The target is the protein component of ribonuclease P from the Terrabacteria group of bacteria, shown here as a sequence that may be one domain of the whole. Ribonuclease P is the enzyme that trims the leading end of precursor tRNAs.

Target sequence: MNRKYSLKKNRDIEKLIQAKHSVGNKYYAIYYQSGDLKIAVSPSRKIKSAVARNYEKRVAKEILRPLLPNLSGITMLLIIKNTVQELSFIEKKDQIEFLIKKIIKEKK

The binder is an 88-residue minibinder with three helices. Helix 1 runs into a loop that includes residues 29 to 35, helix 2 follows, and helix 3 closes the chain.

Starting design: HNAGEEATARLIRAARRFVRVIIEAAAEIPEDDENAEDLLEVLLDMLEGYRAELSAMASNEEVEEAKEEAEEAMEQIEYKIEILEQSQ

Every structure and every ranking here is computed, taken from a model's own score for the interface, and nothing has been measured at the bench. The model does not settle on one placement for the starting design, so its contacts with the target cannot be read. Each round tries one or more substitutions on the parent, the best design so far, and a substitution is carried forward only if the new design ranks above it.

Problem: L11 lies in helix 1 of the binder. What happens to the parent with L11F, which swaps a branched aliphatic side chain for a larger aromatic one?

Solution: The substitution is predicted to be tolerated, with no real change in rank, and the parent stays as it is. Neither L11 nor F11 has a reliable position against the target, so the contacts offer no explanation. Both side chains are hydrophobic, which may be why so little changes.

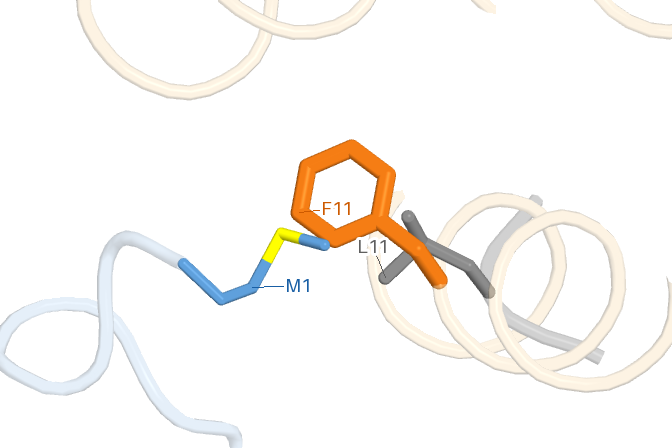
L11F in close-up, with the old side chain in gray, the new one in orange and target residue M1 in blue. Each close-up shows one of several predicted models, with close polar atoms joined by dashes; only those that persist from model to model count as bonds in the text.

Problem: Three substitutions arrive together: E28M near the end of helix 1, D33G in the loop and L44R in helix 2. Two remove a negative charge and the third adds a positive one. Does the design gain?

Solution: Predicted affinity decreases, and none of the three is kept. The model places none of these residues dependably before or after, so no contact accounts for the loss. The set makes the binder more positive, which may suit a lysine- and arginine-rich target poorly, but the round cannot say which substitution matters.

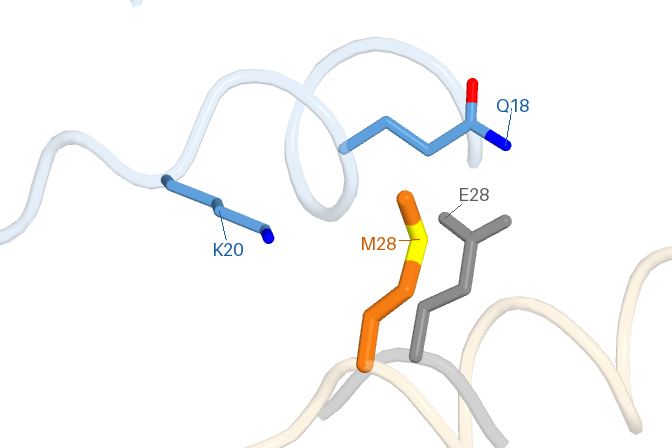
E28M in close-up, with target residues Q18 and K20.

Problem: A14 sits in helix 1. What does A14S do, adding a small polar group?

Solution: It leaves the ranking about level, and the parent is unchanged. A14 has no dependable placement, and S14 makes no lasting contact with the target. A change this small, at a position with no visible role, gives little reason to expect a shift.

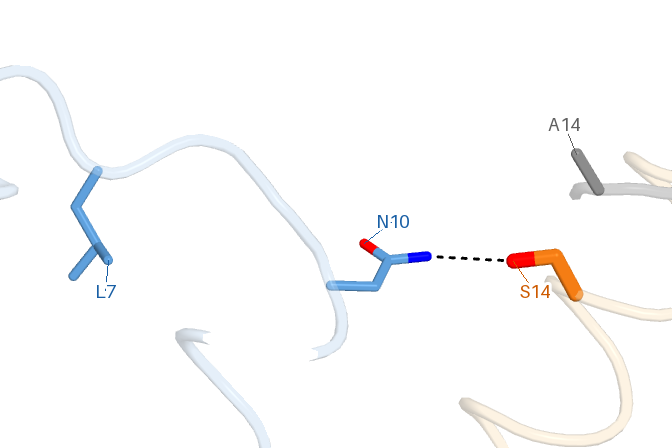
A14S in close-up, with target residues L7 and N10.

Problem: F18Y in helix 1 adds a hydroxyl to an aromatic ring. It comes with E28T in the same helix and D33M in the loop, both of which remove a negative charge. Is the trio an improvement?

Solution: The modelled interface deteriorates, so all three are dropped. None of the positions can be located against the target in either design, and the contacts are silent on the cause. Loss of negative charge is again a possible factor, though F18Y changes at the same time and cannot be excluded.

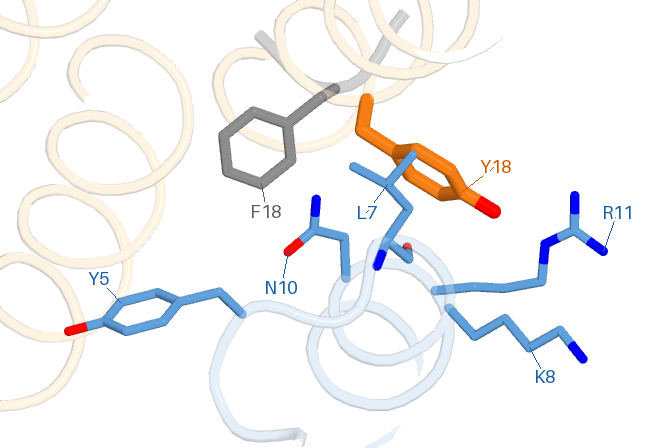
F18Y in close-up, with target residues Y5, L7, K8, N10 and R11.

Problem: E53 is in helix 2. How does the parent respond to E53K, a full reversal of charge?

Solution: It ranks about the same, and the parent keeps E53. No trustworthy contact is seen for E53 or K53. Since even a reversed charge has little predicted effect, this position may matter little to binding.

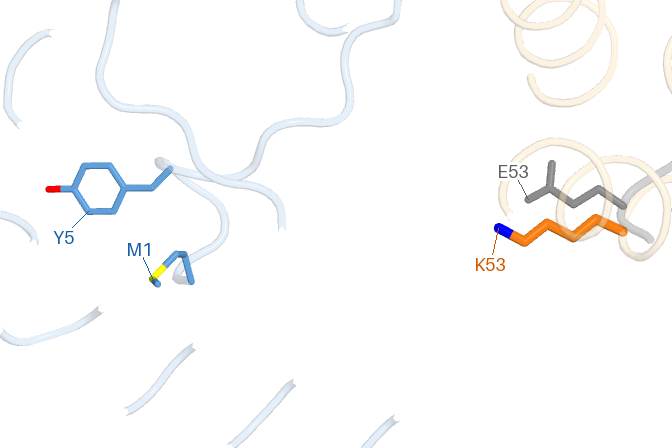
E53K in close-up, with target residues M1 and Y5.

Problem: L43 is also in helix 2. Can this hydrophobic residue become a charged one, as L43K?

Solution: The new design is expected to be a weaker binder, and L43 stays. The model gives no firm position for either side chain, so the loss cannot be traced to a contact. Lysine is charged where leucine is greasy, and a likely inference is that position 43 needs a hydrophobic side chain.

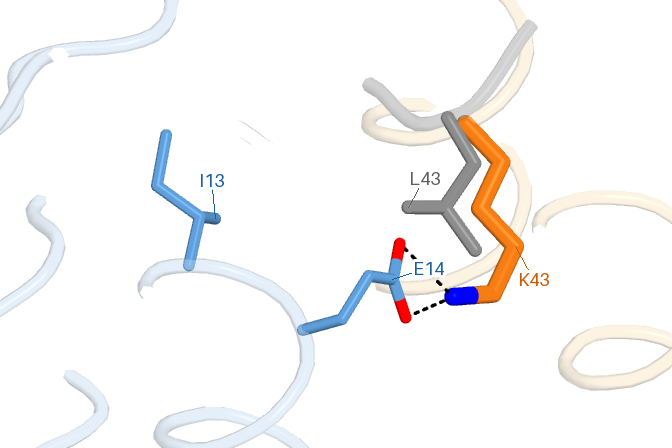
L43K in close-up, with target residues I13 and E14.

Problem: F18N in helix 1, D33Q in the loop and Y50S in helix 2 are made together. Two aromatic rings give way to small polar groups, and an acid becomes neutral. What follows?

Solution: This design ranks lower than the parent, which is retained. Contacts at all three positions remain unresolved before and after. Losing two aromatic side chains may hurt, but so may losing the charge of D33, and the round does not separate them.

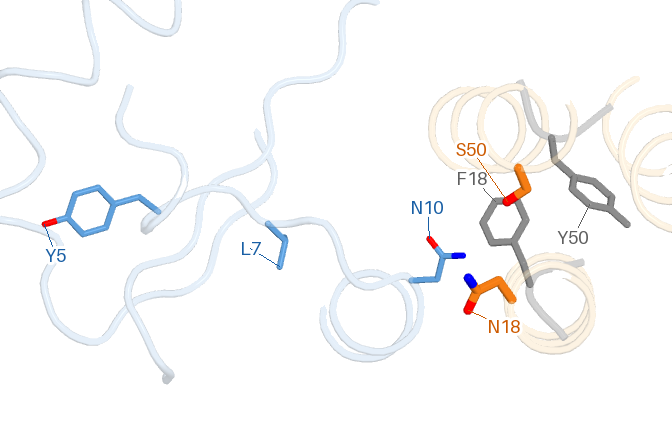
F18N and Y50S in close-up, with target residues Y5, L7 and N10.

Problem: I29 is in the loop after helix 1. Does I29L, a change of shape with almost no change in size or greasiness, alter the prediction?

Solution: Hardly at all; the substitution is tolerated and not adopted. Neither version has a settled contact to compare. The close similarity of the two side chains is the simplest explanation.

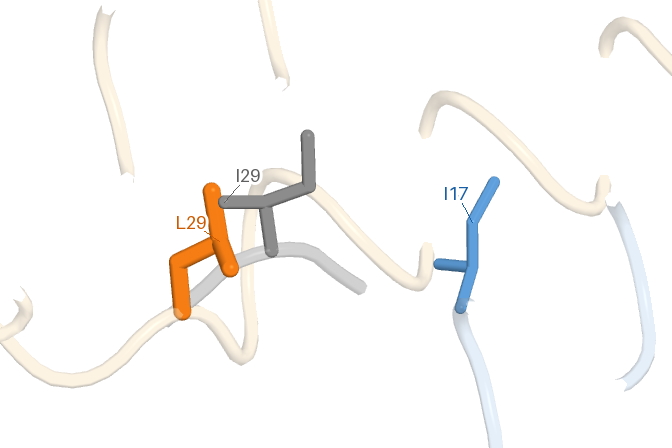
I29L in close-up, with target residue I17.

Problem: L39 is near the start of helix 2. What is the effect of L39A, which cuts a large hydrophobic side chain down to a methyl group?

Solution: Predicted affinity decreases, and L39 is restored. The position of residue 39 is uncertain in both models, so no lost contact can be named. The smaller side chain offers less hydrophobic surface, which may be the cost in this parent.

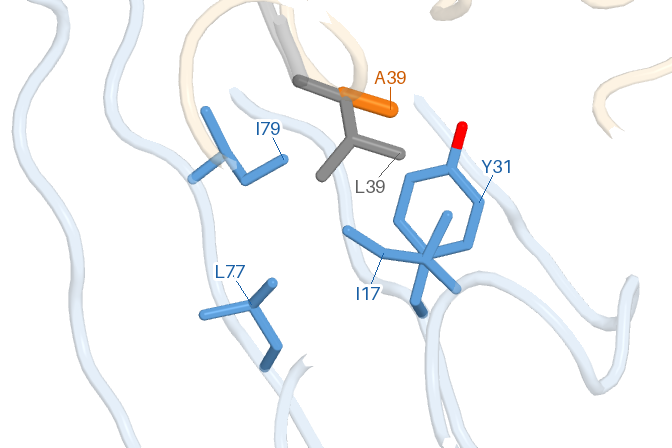
L39A in close-up, with target residues I17, Y31, L77 and I79.

Problem: F18 is now changed alone. Does F18K, which replaces an aromatic ring with a positive charge, shift the ranking?

Solution: Not noticeably, and F18 remains. No reliable contact appears for F18 or K18. So drastic a change passing without effect suggests that the ring itself is not essential in this parent.

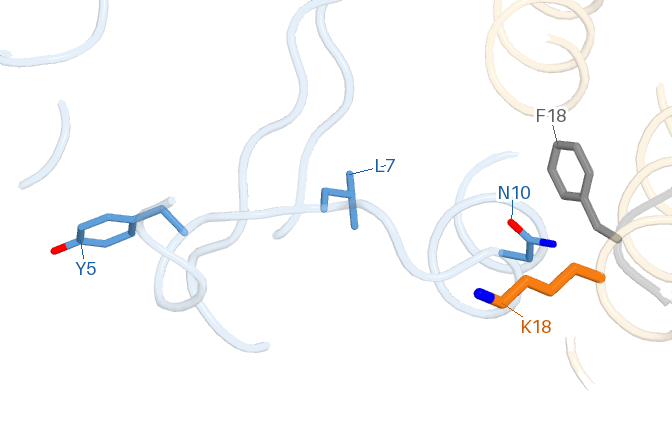
F18K in close-up, with target residues Y5, L7 and N10.

Problem: Y50 in helix 2 is also tested singly. What does Y50F do, removing only the hydroxyl?

Solution: The prediction stays level, and the parent keeps Y50. The tyrosine has no dependable placement here, while F50 makes only a light touch on the target's N10. The aromatic ring is preserved, which may be why the change is neutral.

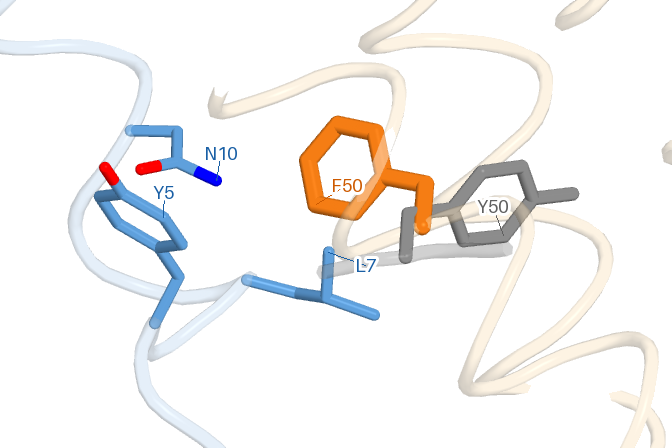
Y50F in close-up, with target residues Y5, L7 and N10.

Problem: Three substitutions are combined: F18E and V21R in helix 1, which bring in opposite charges, and L39A in helix 2. How does the combination compare with the parent?

Solution: The modelled interface improves greatly, and all three are carried forward. The binder's contacts can now be read. A39 rests against I17 and Y31 of the target, and R21 lies along R11. Two pairings look awkward, E18 near the target's E14 and R21 near R11, each setting like charges close together. L39A was unfavorable by itself, so its value seems to depend on its partners; a small residue may fit better in this arrangement. The credit belongs to the set, as neither F18E nor V21R is tested alone.

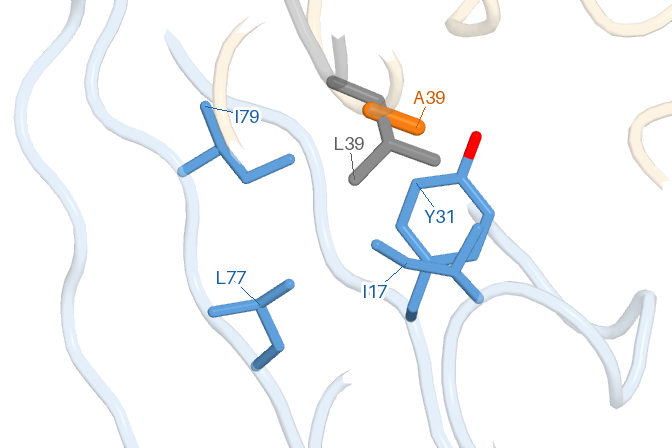
L39A in close-up, with target residues I17, Y31, L77 and I79.

Problem: On the new parent, A25R in helix 1 adds a positive charge, N35F in the loop adds an aromatic ring, and M46I in helix 2 exchanges one hydrophobic residue for another. Is the sum favorable?

Solution: The design comes out roughly even with the parent, and none of the three is adopted. A25 touches Q18; R25 keeps that contact and adds a salt bridge with E14. N35 hydrogen-bonds to S22 and touches A29 and Y31, whereas F35 spreads over S22, V23, G24, A29 and Y31. M46 contacts N10, I13 and E14, but I46 reaches only N10. Elsewhere E18 gains a salt bridge with R11. Gains and losses may cancel, though the combination cannot show which substitution contributes what.

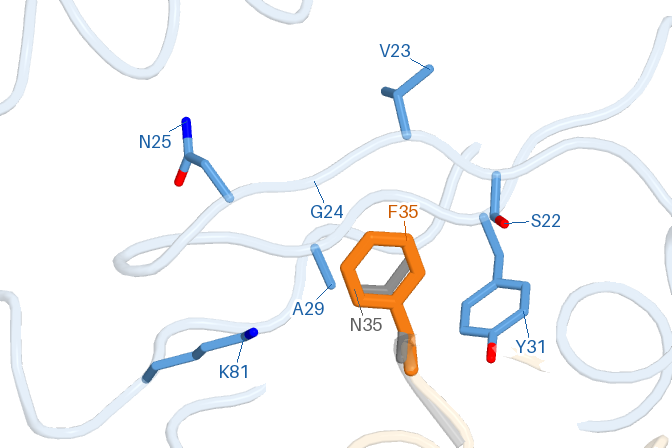
N35F in close-up, with target residues S22, V23, G24, N25, A29, Y31 and K81.

Problem: R21 in helix 1 sits close to the target's R11. Would R21K, which keeps the positive charge on a different side chain, do better?

Solution: No, it is predicted to be damaging, and R21 stays. K21 leaves R11 and contacts E14 instead. E18 moves against R11, while I22 loses its contact with E14 and Y50 its hydrogen bond to N10. Charge alone cannot explain the result, since both residues are positive; the lost neighboring contacts are a more plausible cause.

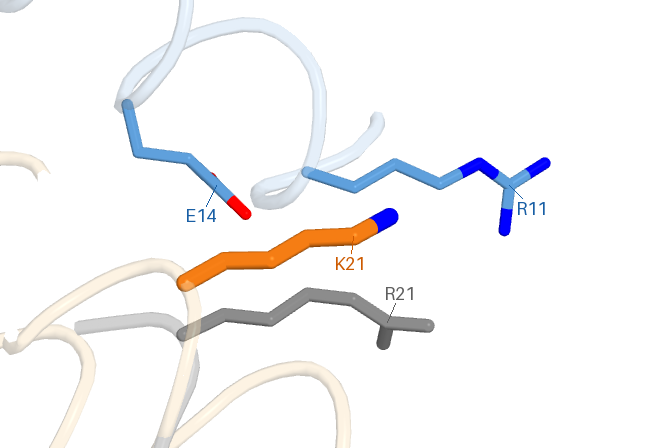
R21K in close-up, with target residues R11 and E14.

Problem: E48 is in helix 2. Does E48D, the same charge on a shorter side chain, matter?

Solution: The ranking holds about steady, and E48 is kept. E48 forms a salt bridge with the target's R45, while D48 only brushes against it, probably because it is shorter. Losing this contact costs little in the prediction, so this salt bridge is probably not critical by itself.

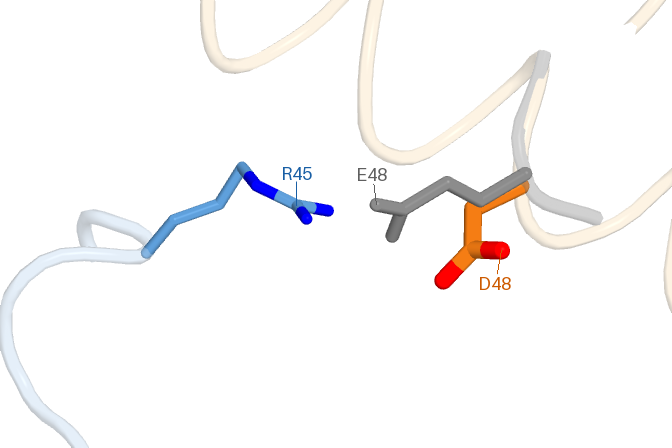
E48D in close-up, with target residue R45.

Problem: N35 in the loop is now changed alone. What does N35F achieve without A25R and M46I?

Solution: It is predicted to be advantageous, and F35 joins the parent. N35 hydrogen-bonds to S22 and touches A29 and Y31. F35 gives up that hydrogen bond but covers S22, V23, G24, A29 and Y31, and the backbone hydrogen bond from residue 35 to Y31 survives. A25 gains contact with E14 and D33 with Y31, while I22 loses E14. The larger aromatic surface probably outweighs the lost polar contact.

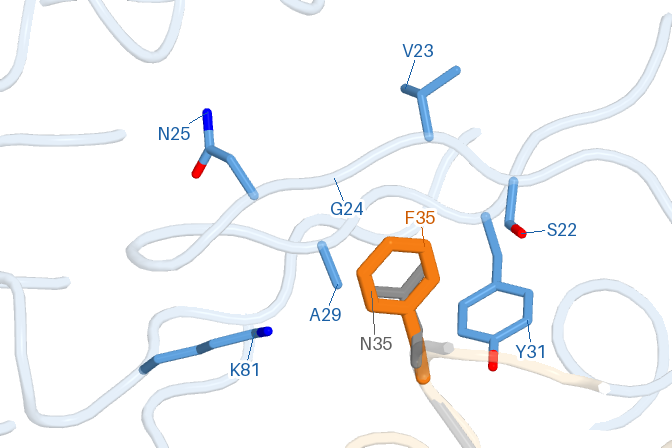
N35F in close-up, with target residues S22, V23, G24, N25, A29, Y31 and K81.

Problem: P30 is in the same loop and has no lasting contact with the target. Can P30E, which brings in a negative charge, improve on the parent?

Solution: Yes, predicted affinity increases, and E30 is carried forward. E30 itself only grazes K20. The larger changes are nearby: the backbone of E28 hydrogen-bonds to K20, and D33 turns from Y31 to a salt bridge with K20. A25 also loses E14. More negative charge around a target lysine is a reasonable explanation.

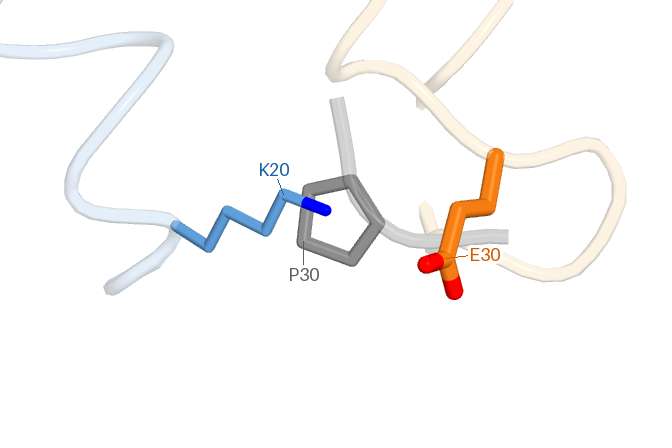
P30E in close-up, with target residue K20.

Problem: M46 in helix 2 touches N10, I13 and E14. Is M46I acceptable when made alone on this parent?

Solution: It is expected to be a weaker binder, and M46 stays. I46 keeps N10 and I13 but loses E14, and D33 no longer rests against K20. Isoleucine is the shorter side chain, which may explain the lost reach to E14.

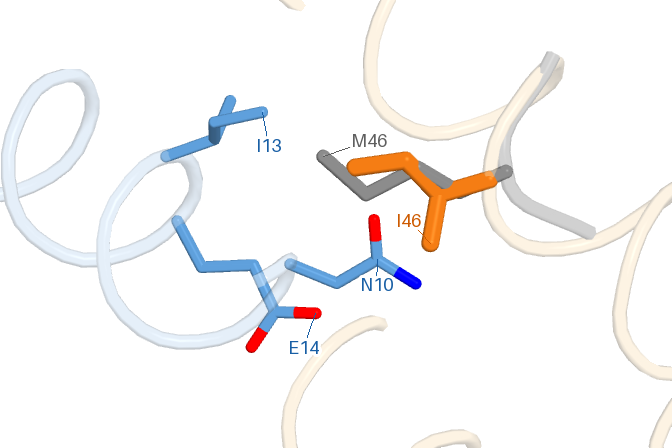
M46I in close-up, with target residues N10, I13 and E14.

Problem: E34D in the loop shortens an acid, while D38Q and E41A in helix 2 each remove a negative charge. What do the three do together?

Solution: The modelled interface deteriorates severely, and all three are rejected. E34 has no lasting contact, and D34 gains a backbone hydrogen bond to Y31. Q38 still touches I79 and K81 but loses the salt bridge that D38 makes with K81. E41 hydrogen-bonds to S44 and lies against R45; A41 keeps only a faint contact with R45. Removing negative charge beside basic target residues probably hurts, although the shares of D38Q and E41A are not separated.

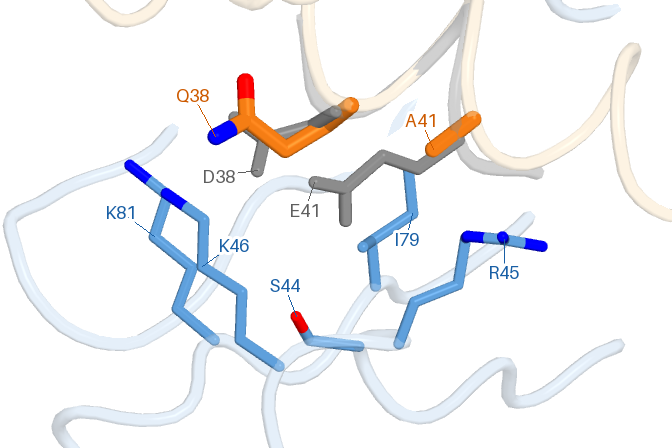
D38Q and E41A in close-up, with target residues S44, R45, K46, I79 and K81.

The best design overall is therefore the parent that enters this last round. It differs from the starting design by F18E, V21R, P30E, N35F and L39A, and it ranks far higher, with a confidently modelled interface.

Final design: HNAGEEATARLIRAARREVRRIIEAAAEIEEDDEFAEDALEVLLDMLEGYRAELSAMASNEEVEEAKEEAEEAMEQIEYKIEILEQSQ

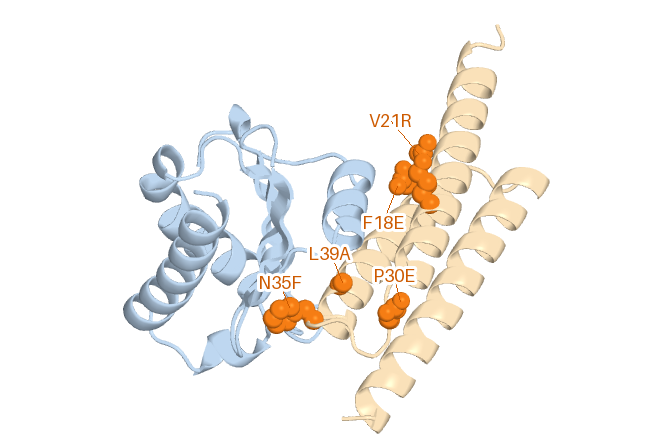
The whole final complex, with the target in pale blue, the binder in pale orange and the side chains that differ from the start as orange spheres.

What does this target want from a binder? The predictions favor a hydrophobic center edged with negative charge. At position 35 they favor a broad aromatic side chain: F35 covers S22, V23, G24, A29 and Y31, and its benefit is seen in isolation. In helix 2, V42 and L43 lie against I17, with V42 also reaching L77 and I79. L43K ranks lower, so a charge at position 43 is best avoided. M46 spans N10, I13 and E14, and isoleucine is a weaker choice there when tested alone. Alanine at position 39 sits against I17 and Y31, but it is favorable only alongside F18E and V21R.

Around this center, the target's basic residues call for acids. D33 pairs with K20, D38 with K81, D45 with R45, and both E37 and E85 with K46. P30E, tested alone, supports placing negative charge near K20. Every round that replaces D33 ranks lower, as does the one that replaces D38 and E41, but other substitutions are present each time, so these positions are probable rather than proven needs. Nor is every salt bridge equally valuable, since E48D weakens one at little predicted cost.

At position 21, arginine is preferred to lysine despite lying near R11, so matching charges by eye is not a sufficient guide. Positions 11, 14, 29 and 53 tolerate the single changes tried, though only on the starting design, whose placement was uncertain. The predictions advise against stripping acids from the surface that faces K20, R45 and K81, putting a charge into the hydrophobic center, or assuming that a substitution will behave the same way in a different parent.